Interviewer: There is a tryptophan on a helix in the middle of this site. What protein does it belong to?

Designer: A molybdopterin cofactor biosynthesis MoaD-related C-terminal domain-containing protein from Anaerolineae, possibly just one domain of it. The binder is a nanobody. Every structure and binding outcome here comes from computation, not measurement.

Interviewer: The target sequence is: MRVEREIHGVPAWLLEEYLQSLGGEIGEGRIHGRGWEAWIEKIAPYRIGSLSVGRVRLTLEGDPVEIEQILDKLAWKTLRGGG

The starting nanobody is: QVQLVESGGGLVQAGGSLRLSCAVSGRTSDLEASGWFRQAPGKEREFVAGILLEIGKTYVADSAKGRFTISRDNAKNSVYLQMDSLKPEDTALYYCAAAWDDSIALMLLEGTYDYWGQGTQVTVSS

Computed backbone of the complex, before any changes:
């Protein structure tokens, strides 16, 4: 299974620290967990008035159960839980 | 754009120390990360250490862990590599690099870095 999510207002390093807290290890430009792999691409930010909002693209690949668990923990940030 | 100039390389005996400096000039406000890479003759360029410029969080390659320390001085737009307990296998051309990307995982990859210095030679004699 492979899923992509665009996340706003969270820098790449912080999202990577979240994934490491979930069992991920950094290697070869990606984060490797048990049954899953992730990578993060920084995208050009957008502006709201004088505020600049960072954007990243998170890609998750691997076991559907593991991916669903990771996405559930990030749901409010990925709009997965609705909003 | 952005220019990087390394200094502090030279010849040193095994067990000795060197401090490399990287002066960063130009449009530095967009830079998020900096790192040091090295290339020994006949080998690929490899990651040595990196730093997230805003928060000062650092990452050091296993081969240099406990011996090398990366730091920065944002007021001077400078990045440093303190190299202690040097070994002959540390002999290489050392490059400073800087990137717009603040990804930890991508920090380890040379392709992430948008700007590079010319390199400074470090030679460690036995």
């Amino acid at each position: 299974m492979r899923v992509e999510r665009e996340i706003h207002g969270v820098p790449a390093w912080l999202l990577e620290e979240y994934l490491q807290s979930l069992g991920g290890e950094i290697g070869e430009g990606r984060i490797h967990g048990r049954g899953w792999e992730a990578w993060i691409e920084k995208i050009a930010p957008y502006r709201i008035g004088s505020l600049s909002v960072g954007r990243v693209r998170l890609t998750l690949e691997g076991d559907p159960v593991e991916i669903e668990q990771i996405l559930d923990k990030l749901a409010w940030k990925t709009l997965r839980g609705g909003g | 754009q952005v220019q990087l100039v390394e200094s502090g390389g030279g010849l040193v005996q095994a067990g000795g120390s060197l401090r490399l400096s990287c002066a960063v000039s130009g449009r530095t406000s967009d830079l998020e990360a900096s790192g040091w890479f090295r290339q020994a003759p006949g080998k690929e360029r490899e990651f040595v250490a990196g730093i997230l410029l805003e928060i000062g969080k650092t990452y050091v390659a296993d081969s240099a862990k406990g011996r090398f320390t990366i730091s920065r001085d944002n007021a001077k737009n400078s990045v440093y590599l303190q190299m202690d307990s040097l070994k002959p296998e540390d002999t290489a051309l050392y490059y400073c690099a800087a990137a717009w990307d603040d990804s930890i995982a991508l920090m380890l990859l040379e392709g992430t870095y948008d700007y590079w210095g010319q390199g400074t030679q470090v030679t460690v004699s036995s």

Numbering runs sequentially along each chain, without an antibody scheme. How do they meet?

Designer: That tryptophan, target W13, lies against binder L52 and I55 in CDR2, and D102 and I104 in CDR3. Binder S103, I104 and A105 hydrogen-bond to target E16. Two salt bridges join binder E32 to target K42 and binder K57 to target E17. This is our initial working design.

Interviewer: Would I regret ordering a variant with D102E, L106Y and L109F in CDR3?

Designer: Probably; predicted binding gets far worse. In the working design, D102 rests on target W13 and shares a backbone hydrogen bond with it, L106 lies against target G29, and L109 covers target E28 and G29. The variant has no reliable pose. All three side chains grow, so crowding is plausible, but I can't single one out.

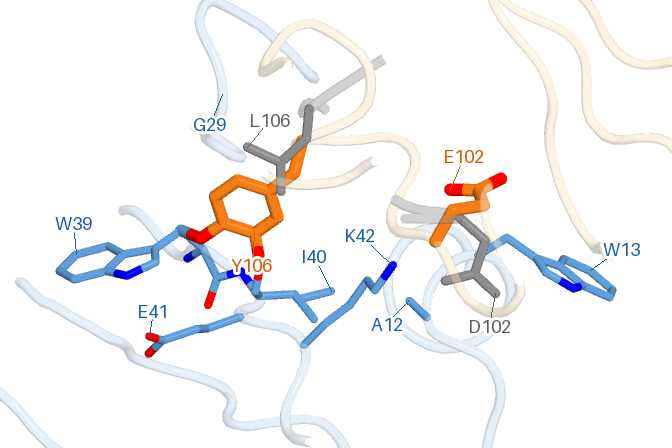
Binder L106Y and D102E near target W13, G29 and K42, with old side chains gray, new ones orange and target residues blue. Here and below, any dashes link polar atoms that lie close in one sampled model; the text follows the consensus of the predictions, so the two can differ.

Interviewer: Should K57R, A105L and L108V count as a gain-of-binding variant?

Designer: No, it is predicted to lose a great deal. Binder K57 pairs with target E17, A105 fits against target G29 and R30, and L108 grazes target I26. Arginine keeps the charge and valine trims a marginal contact, so I suspect the bulkier leucine at 105, though no trustworthy complex emerges to check.

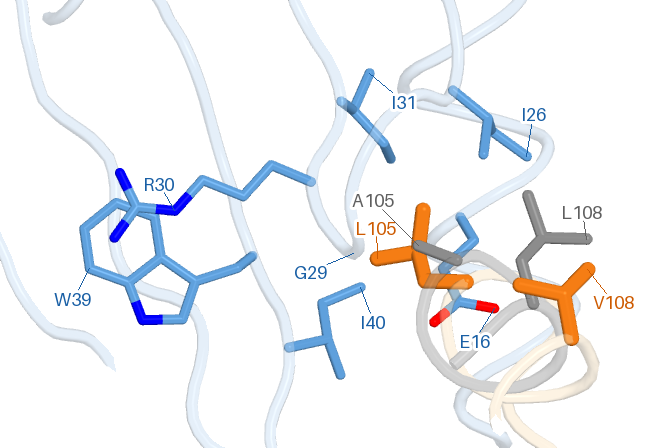
Binder A105L and L108V near target E16, I26, G29 and R30.

Interviewer: Assume D102V, A105S and L108W are introduced. Is binding predicted to drop?

Designer: Yes, plainly. Valine removes the acid beside target W13, serine brings a hydroxyl to where alanine meets target G29, and tryptophan adds a large ring near target I26. The placement becomes uncertain, so the new contacts and each change's share are unknown.

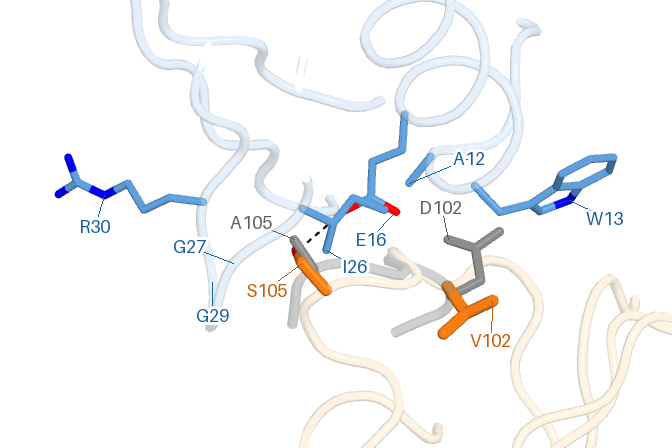
Binder A105S and D102V near target W13, E16 and G29.

Interviewer: Can you tell me whether S103V alone damages the interface?

Designer: Yes, predicted binding suffers badly. The binder's serine hydrogen-bonds to target E16, and valine has no hydroxyl to offer that carboxylate. No dependable pose remains. Since this is a lone change, I infer that the hydroxyl, the small size or both matter here.

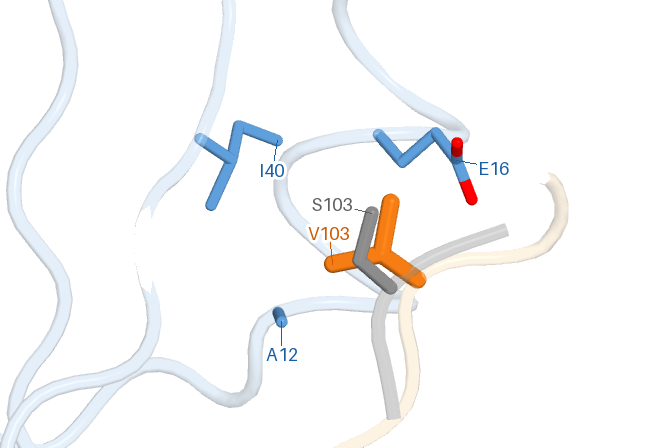
Binder S103V near target A12, E16 and I40.

Interviewer: What's the binding verdict on E32M, Y59F and L109P?

Designer: Unfavorable: much weaker predicted binding. Methionine in CDR1 cannot keep the salt bridge to target K42. Phenylalanine removes a hydroxyl from binder Y59, which only brushes target E17, and proline constrains the loop over target E28 and G29. Either the lost charge or the stiffer backbone could explain why the complex is unresolved.

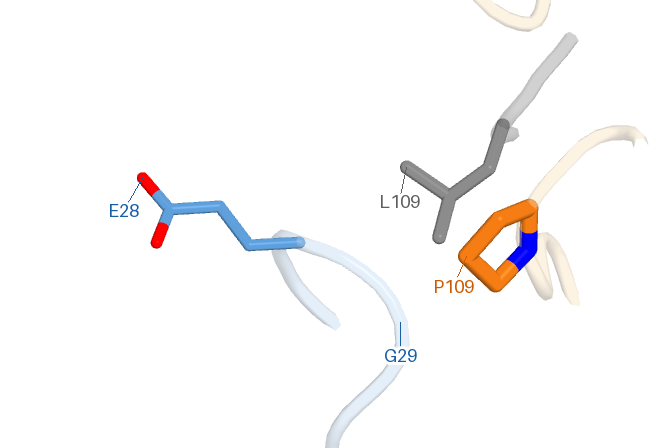
Binder L109P near target E28 and G29.

Interviewer: Might a variant with W100Q, A105H and L109Q bind more poorly?

Designer: Yes, far poorer binding is expected. Binder W100 lies against target K42 and hydrogen-bonds to it through the backbone. The glutamines replace hydrophobic side chains there and over target E28, while histidine puts a ring in alanine's place by target G29. Without a credible pose, I can't separate these effects.

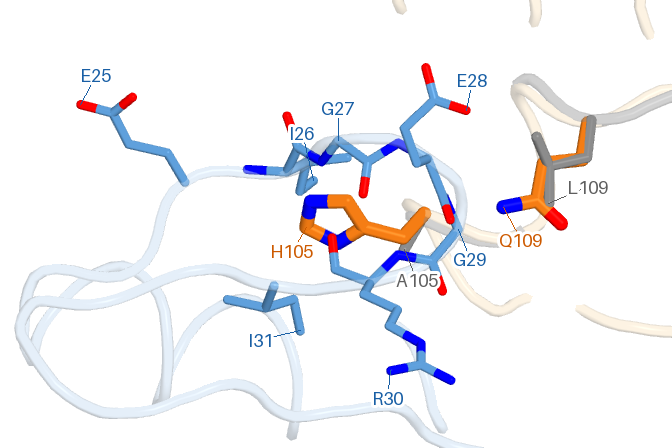
Binder A105H and L109Q, laid onto the working design's pose, near target I26, E28, G29 and R30.

Interviewer: Is D102M with A105R something I'd regret ordering?

Designer: Probably; binding is predicted to fall sharply. Both original residues make backbone hydrogen bonds, D102 to target W13 and A105 to target E16, which keeps the loop close to the surface. The long replacements may not fit, and arginine could also repel target R30. That is inference, as the variant isn't placed convincingly.

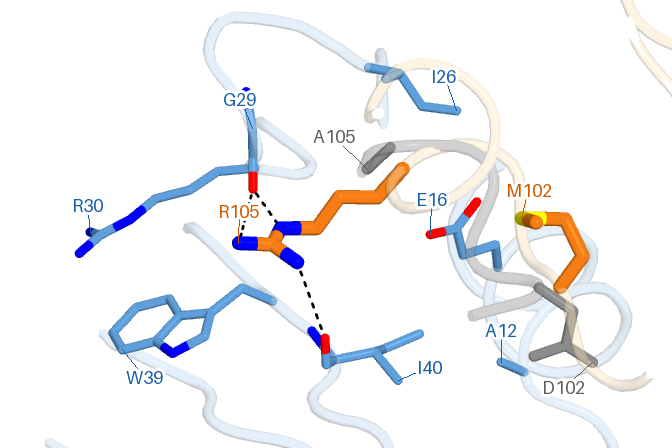
Binder A105R and D102M near target A12, E16, G29 and R30.

Interviewer: Should L109K be considered a gain-of-binding variant?

Designer: No, the prediction is about neutral. Lysine lies over target E28 and G29 as leucine does, presumably using its hydrocarbon stem, but forms no salt bridge with E28. Binder D102 also picks up contact with target A12, without an evident net benefit. The working design keeps leucine.

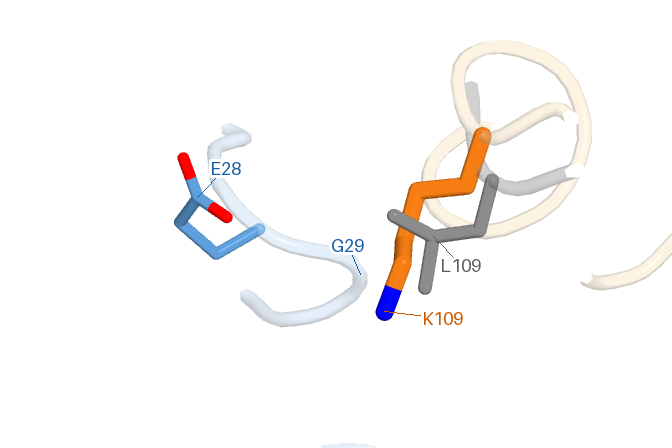
Binder L109K near target E28 and G29.

Interviewer: Assume W100E is introduced. Is binding predicted to drop?

Designer: No, it's predicted to rise. Glutamate keeps the backbone hydrogen bond to target K42 and gives up the tryptophan's packing against it. A negative charge near that lysine may help, but no new salt bridge appears, so the contacts don't fully explain the gain. W100E joins the working design.

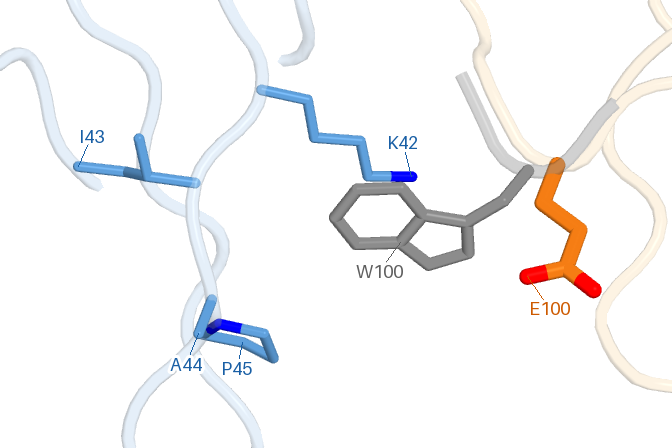
Binder W100E near target K42, I43, A44 and P45.

Interviewer: Could you tell me whether S103D with L108F harms the interface?

Designer: Yes, binding likely suffers severely, with no reliable pose predicted. Aspartate replaces the hydrogen-bond donor to target E16 with a like charge, which should repel it. Phenylalanine adds bulk near target I26 and may contribute too.

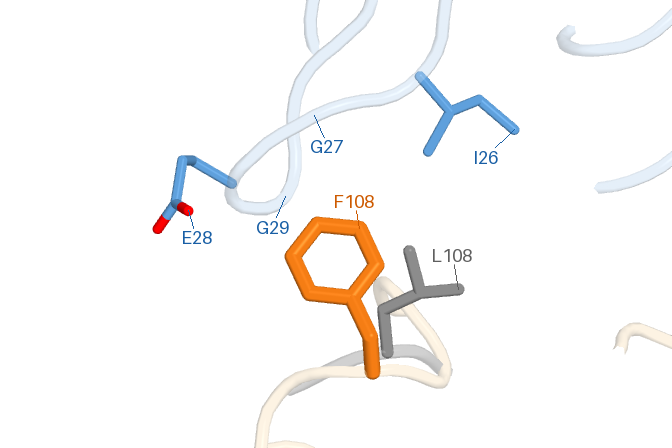
Binder L108F, laid onto the working design's pose, near target I26, G27, E28 and G29.

Interviewer: And the verdict on Y59R, D102V and I104Q?

Designer: Unfavorable: predicted binding is far weaker. Binder I104 nestles among target W13, E16 and I26, and polar glutamine seems a poor match for that partly hydrophobic spot. But arginine near target E17 and valine beside target W13 arrive with it, and the pose is too uncertain to apportion blame.

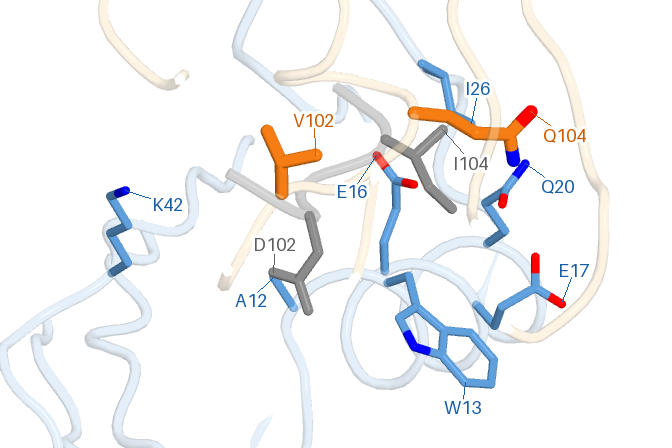
Binder I104Q and D102V near target W13, E16, E17 and I26.

Interviewer: Might A105M, L108I and L109I bind the target more poorly?

Designer: Yes, much poorer binding is expected, and no clear complex forms in the model. The isoleucines shift the branching of side chains near target I26 and E28. Methionine lengthens the one against target G29 and R30, and limited room there would fit every replacement of binder A105 so far.

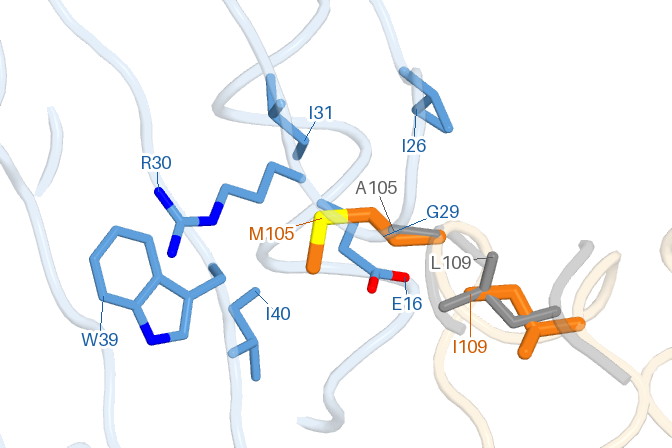
Binder A105M and L109I near target E16, I26, G29 and R30.

Interviewer: Would I regret ordering K57F, D102L and L106M?

Designer: Probably; the predicted loss is large. In the working design, K57 touches target W13 and pairs with target E17, a salt bridge phenylalanine cannot make. Leucine removes the acid at 102, while methionine replaces a residue that only skims target G29 and I40. Losing the two charges may matter, but there is no firm pose to consult.

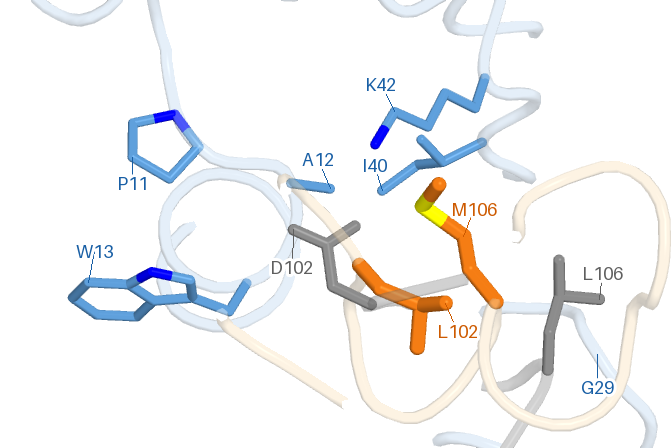
Binder L106M and D102L near target W13, G29 and I40.

Interviewer: Do D102G, S103V and A105T make a gain-of-binding variant?

Designer: No, they are predicted to lose heavily, leaving the placement unsettled. S103V removes the hydrogen bond to target E16 and is already very damaging alone in the starting design. So this says little about the flexible glycine by target W13 or the branched threonine by target G29.

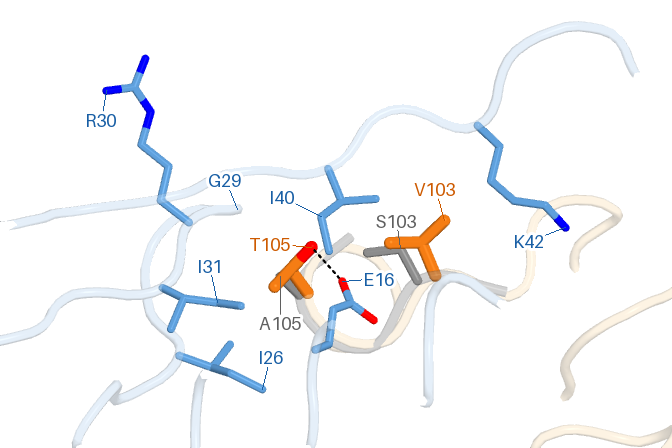
Binder A105T and S103V near target E16, I26, G29 and R30.

Interviewer: Suppose I55A and S103P go in. Is binding predicted to drop?

Designer: Yes, steeply. Alanine shortens a CDR2 side chain that leans on target W13. Proline removes the hydroxyl facing target E16 and restricts the CDR3 backbone. Both halves of the grip on the helix could weaken, though the model offers no convincing arrangement.

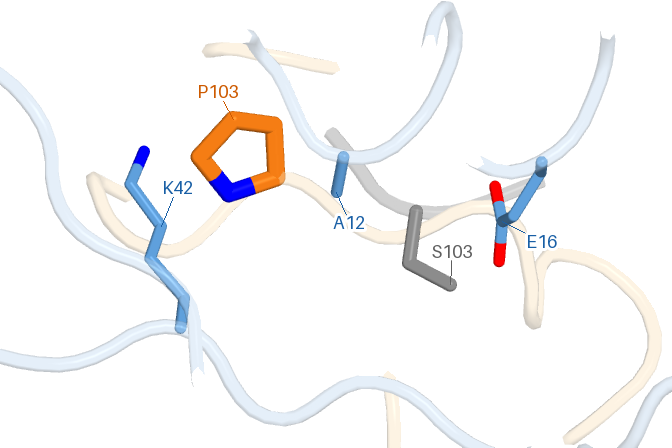
Binder S103P, laid onto the working design's pose, near target A12, E16 and K42.

Interviewer: Can you say whether S103Y by itself damages the interface?

Designer: Yes, predicted binding suffers greatly, and the pose becomes unreliable. Tyrosine has a hydroxyl, but at the far end of a large ring, probably unable to meet target E16 as serine does. Together with the valine, aspartate and proline variants, this suggests the position needs a small hydrogen-bond donor.

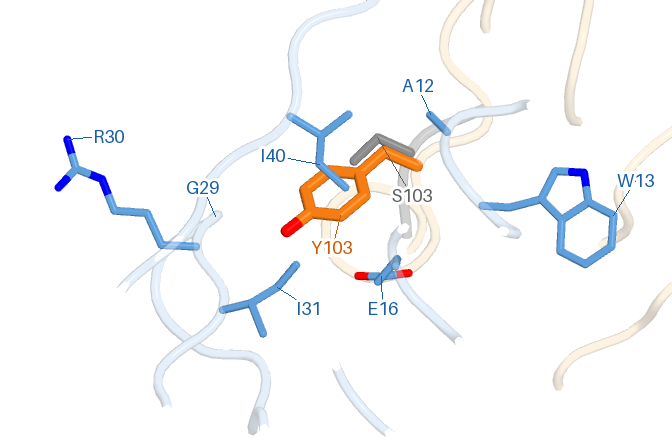
Binder S103Y near target A12, W13, E16 and I40.

Interviewer: What's the verdict on I104V with L109F?

Designer: Favorable: stronger predicted binding. Valine keeps the backbone hydrogen bond to target E16 and the contact with target I26, while easing off target W13 and E16. Phenylalanine covers target E28 and G29 as leucine does. Binder D102 now touches target A12 and hydrogen-bonds to its backbone, binder A105 trades target R30 for I26, and binder K57 leaves target W13. The loop may be seating better, though neither change can take the credit alone. Both enter the working design.

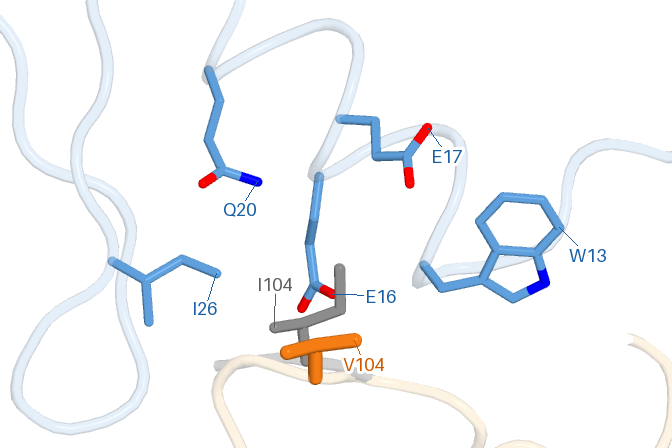
Binder I104V near target W13, E16 and I26.

Interviewer: Might a variant with S34G, A99L and F109L bind more poorly?

Designer: No; it should bind better, by prediction. Binder positions 34 in CDR1 and 99 in CDR3 make no lasting target contact before or after, and the restored leucine still covers target E28 and G29. Some packing even disappears: binder D102, A105 and L106 ease away from target A12, I26 and G29, respectively. The contacts don't explain the gain; perhaps the glycine and larger leucine change how CDR3 is supported. All three changes are carried forward.

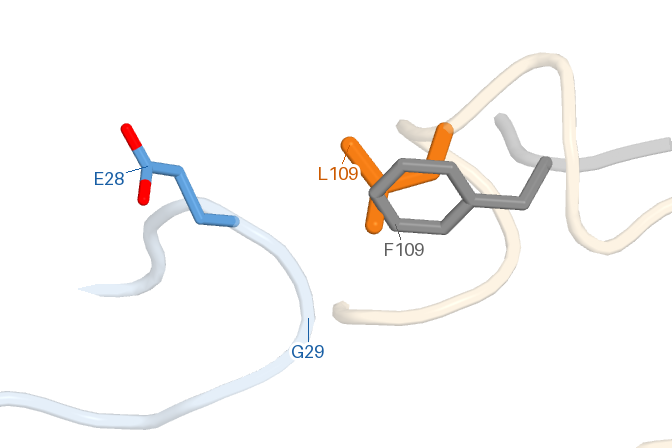
Binder F109L near target E28 and G29.

Interviewer: Is D102V with L109Y an order I'd regret?

Designer: Probably; predicted binding gets far worse, with no trustworthy pose. Binder D102 now hydrogen-bonds to the backbone of both target A12 and W13, and valine's side chain can make no hydrogen bond. Tyrosine resembles the phenylalanine already tolerated over target E28 and G29, so I suspect D102V more, without proof.

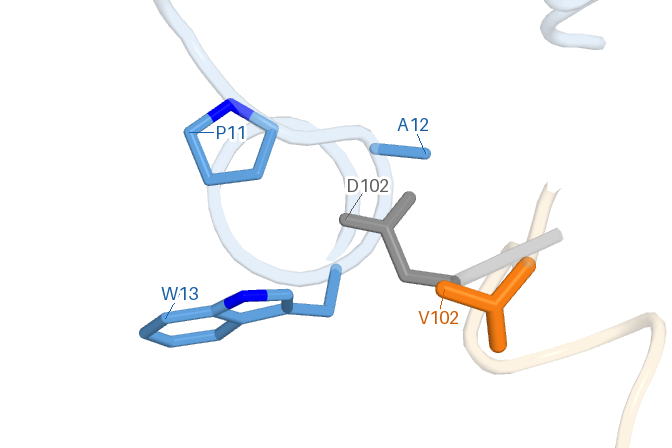
Binder D102V, laid onto the working design's pose, near target P11, A12 and W13.

Interviewer: Which design comes out best overall?

Designer: The one carrying S34G, A99L, W100E and I104V. Its predicted binding is far better than the start's, and its interface is modelled with confidence.

Its sequence is: QVQLVESGGGLVQAGGSLRLSCAVSGRTSDLEAGGWFRQAPGKEREFVAGILLEIGKTYVADSAKGRFTISRDNAKNSVYLQMDSLKPEDTALYYCAALEDDSVALMLLEGTYDYWGQGTQVTVSS

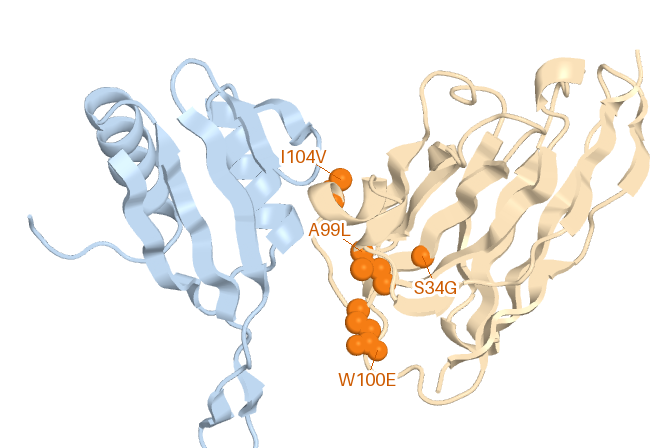
The whole final complex, with the target pale blue, the binder pale orange and side chains that differ from the start as orange spheres.

Interviewer: So what does this target want from a binder?

Designer: The predictions favor a compact CDR3 stretch fitted against the helix bearing target A12, W13 and E16. That means aspartate at binder 102, serine at 103 to hydrogen-bond with target E16, a modest hydrophobic residue such as valine at 104 against target W13 and I26, and alanine at 105 against target G29. The evidence is most direct for the serine, since the others change only in combinations.

Around that core, the favored design keeps hydrophobic L52 and I55 on target W13, K57 paired with target E17, and the acidic E32, E100 and D101 around target K42. Binder 109 is more forgiving, with leucine, lysine or phenylalanine able to cover target E28 and G29, and positions off the interface are worth exploring. The predictions argue against replacing S103 or D102, enlarging A105 and, more tentatively, giving up either salt bridge.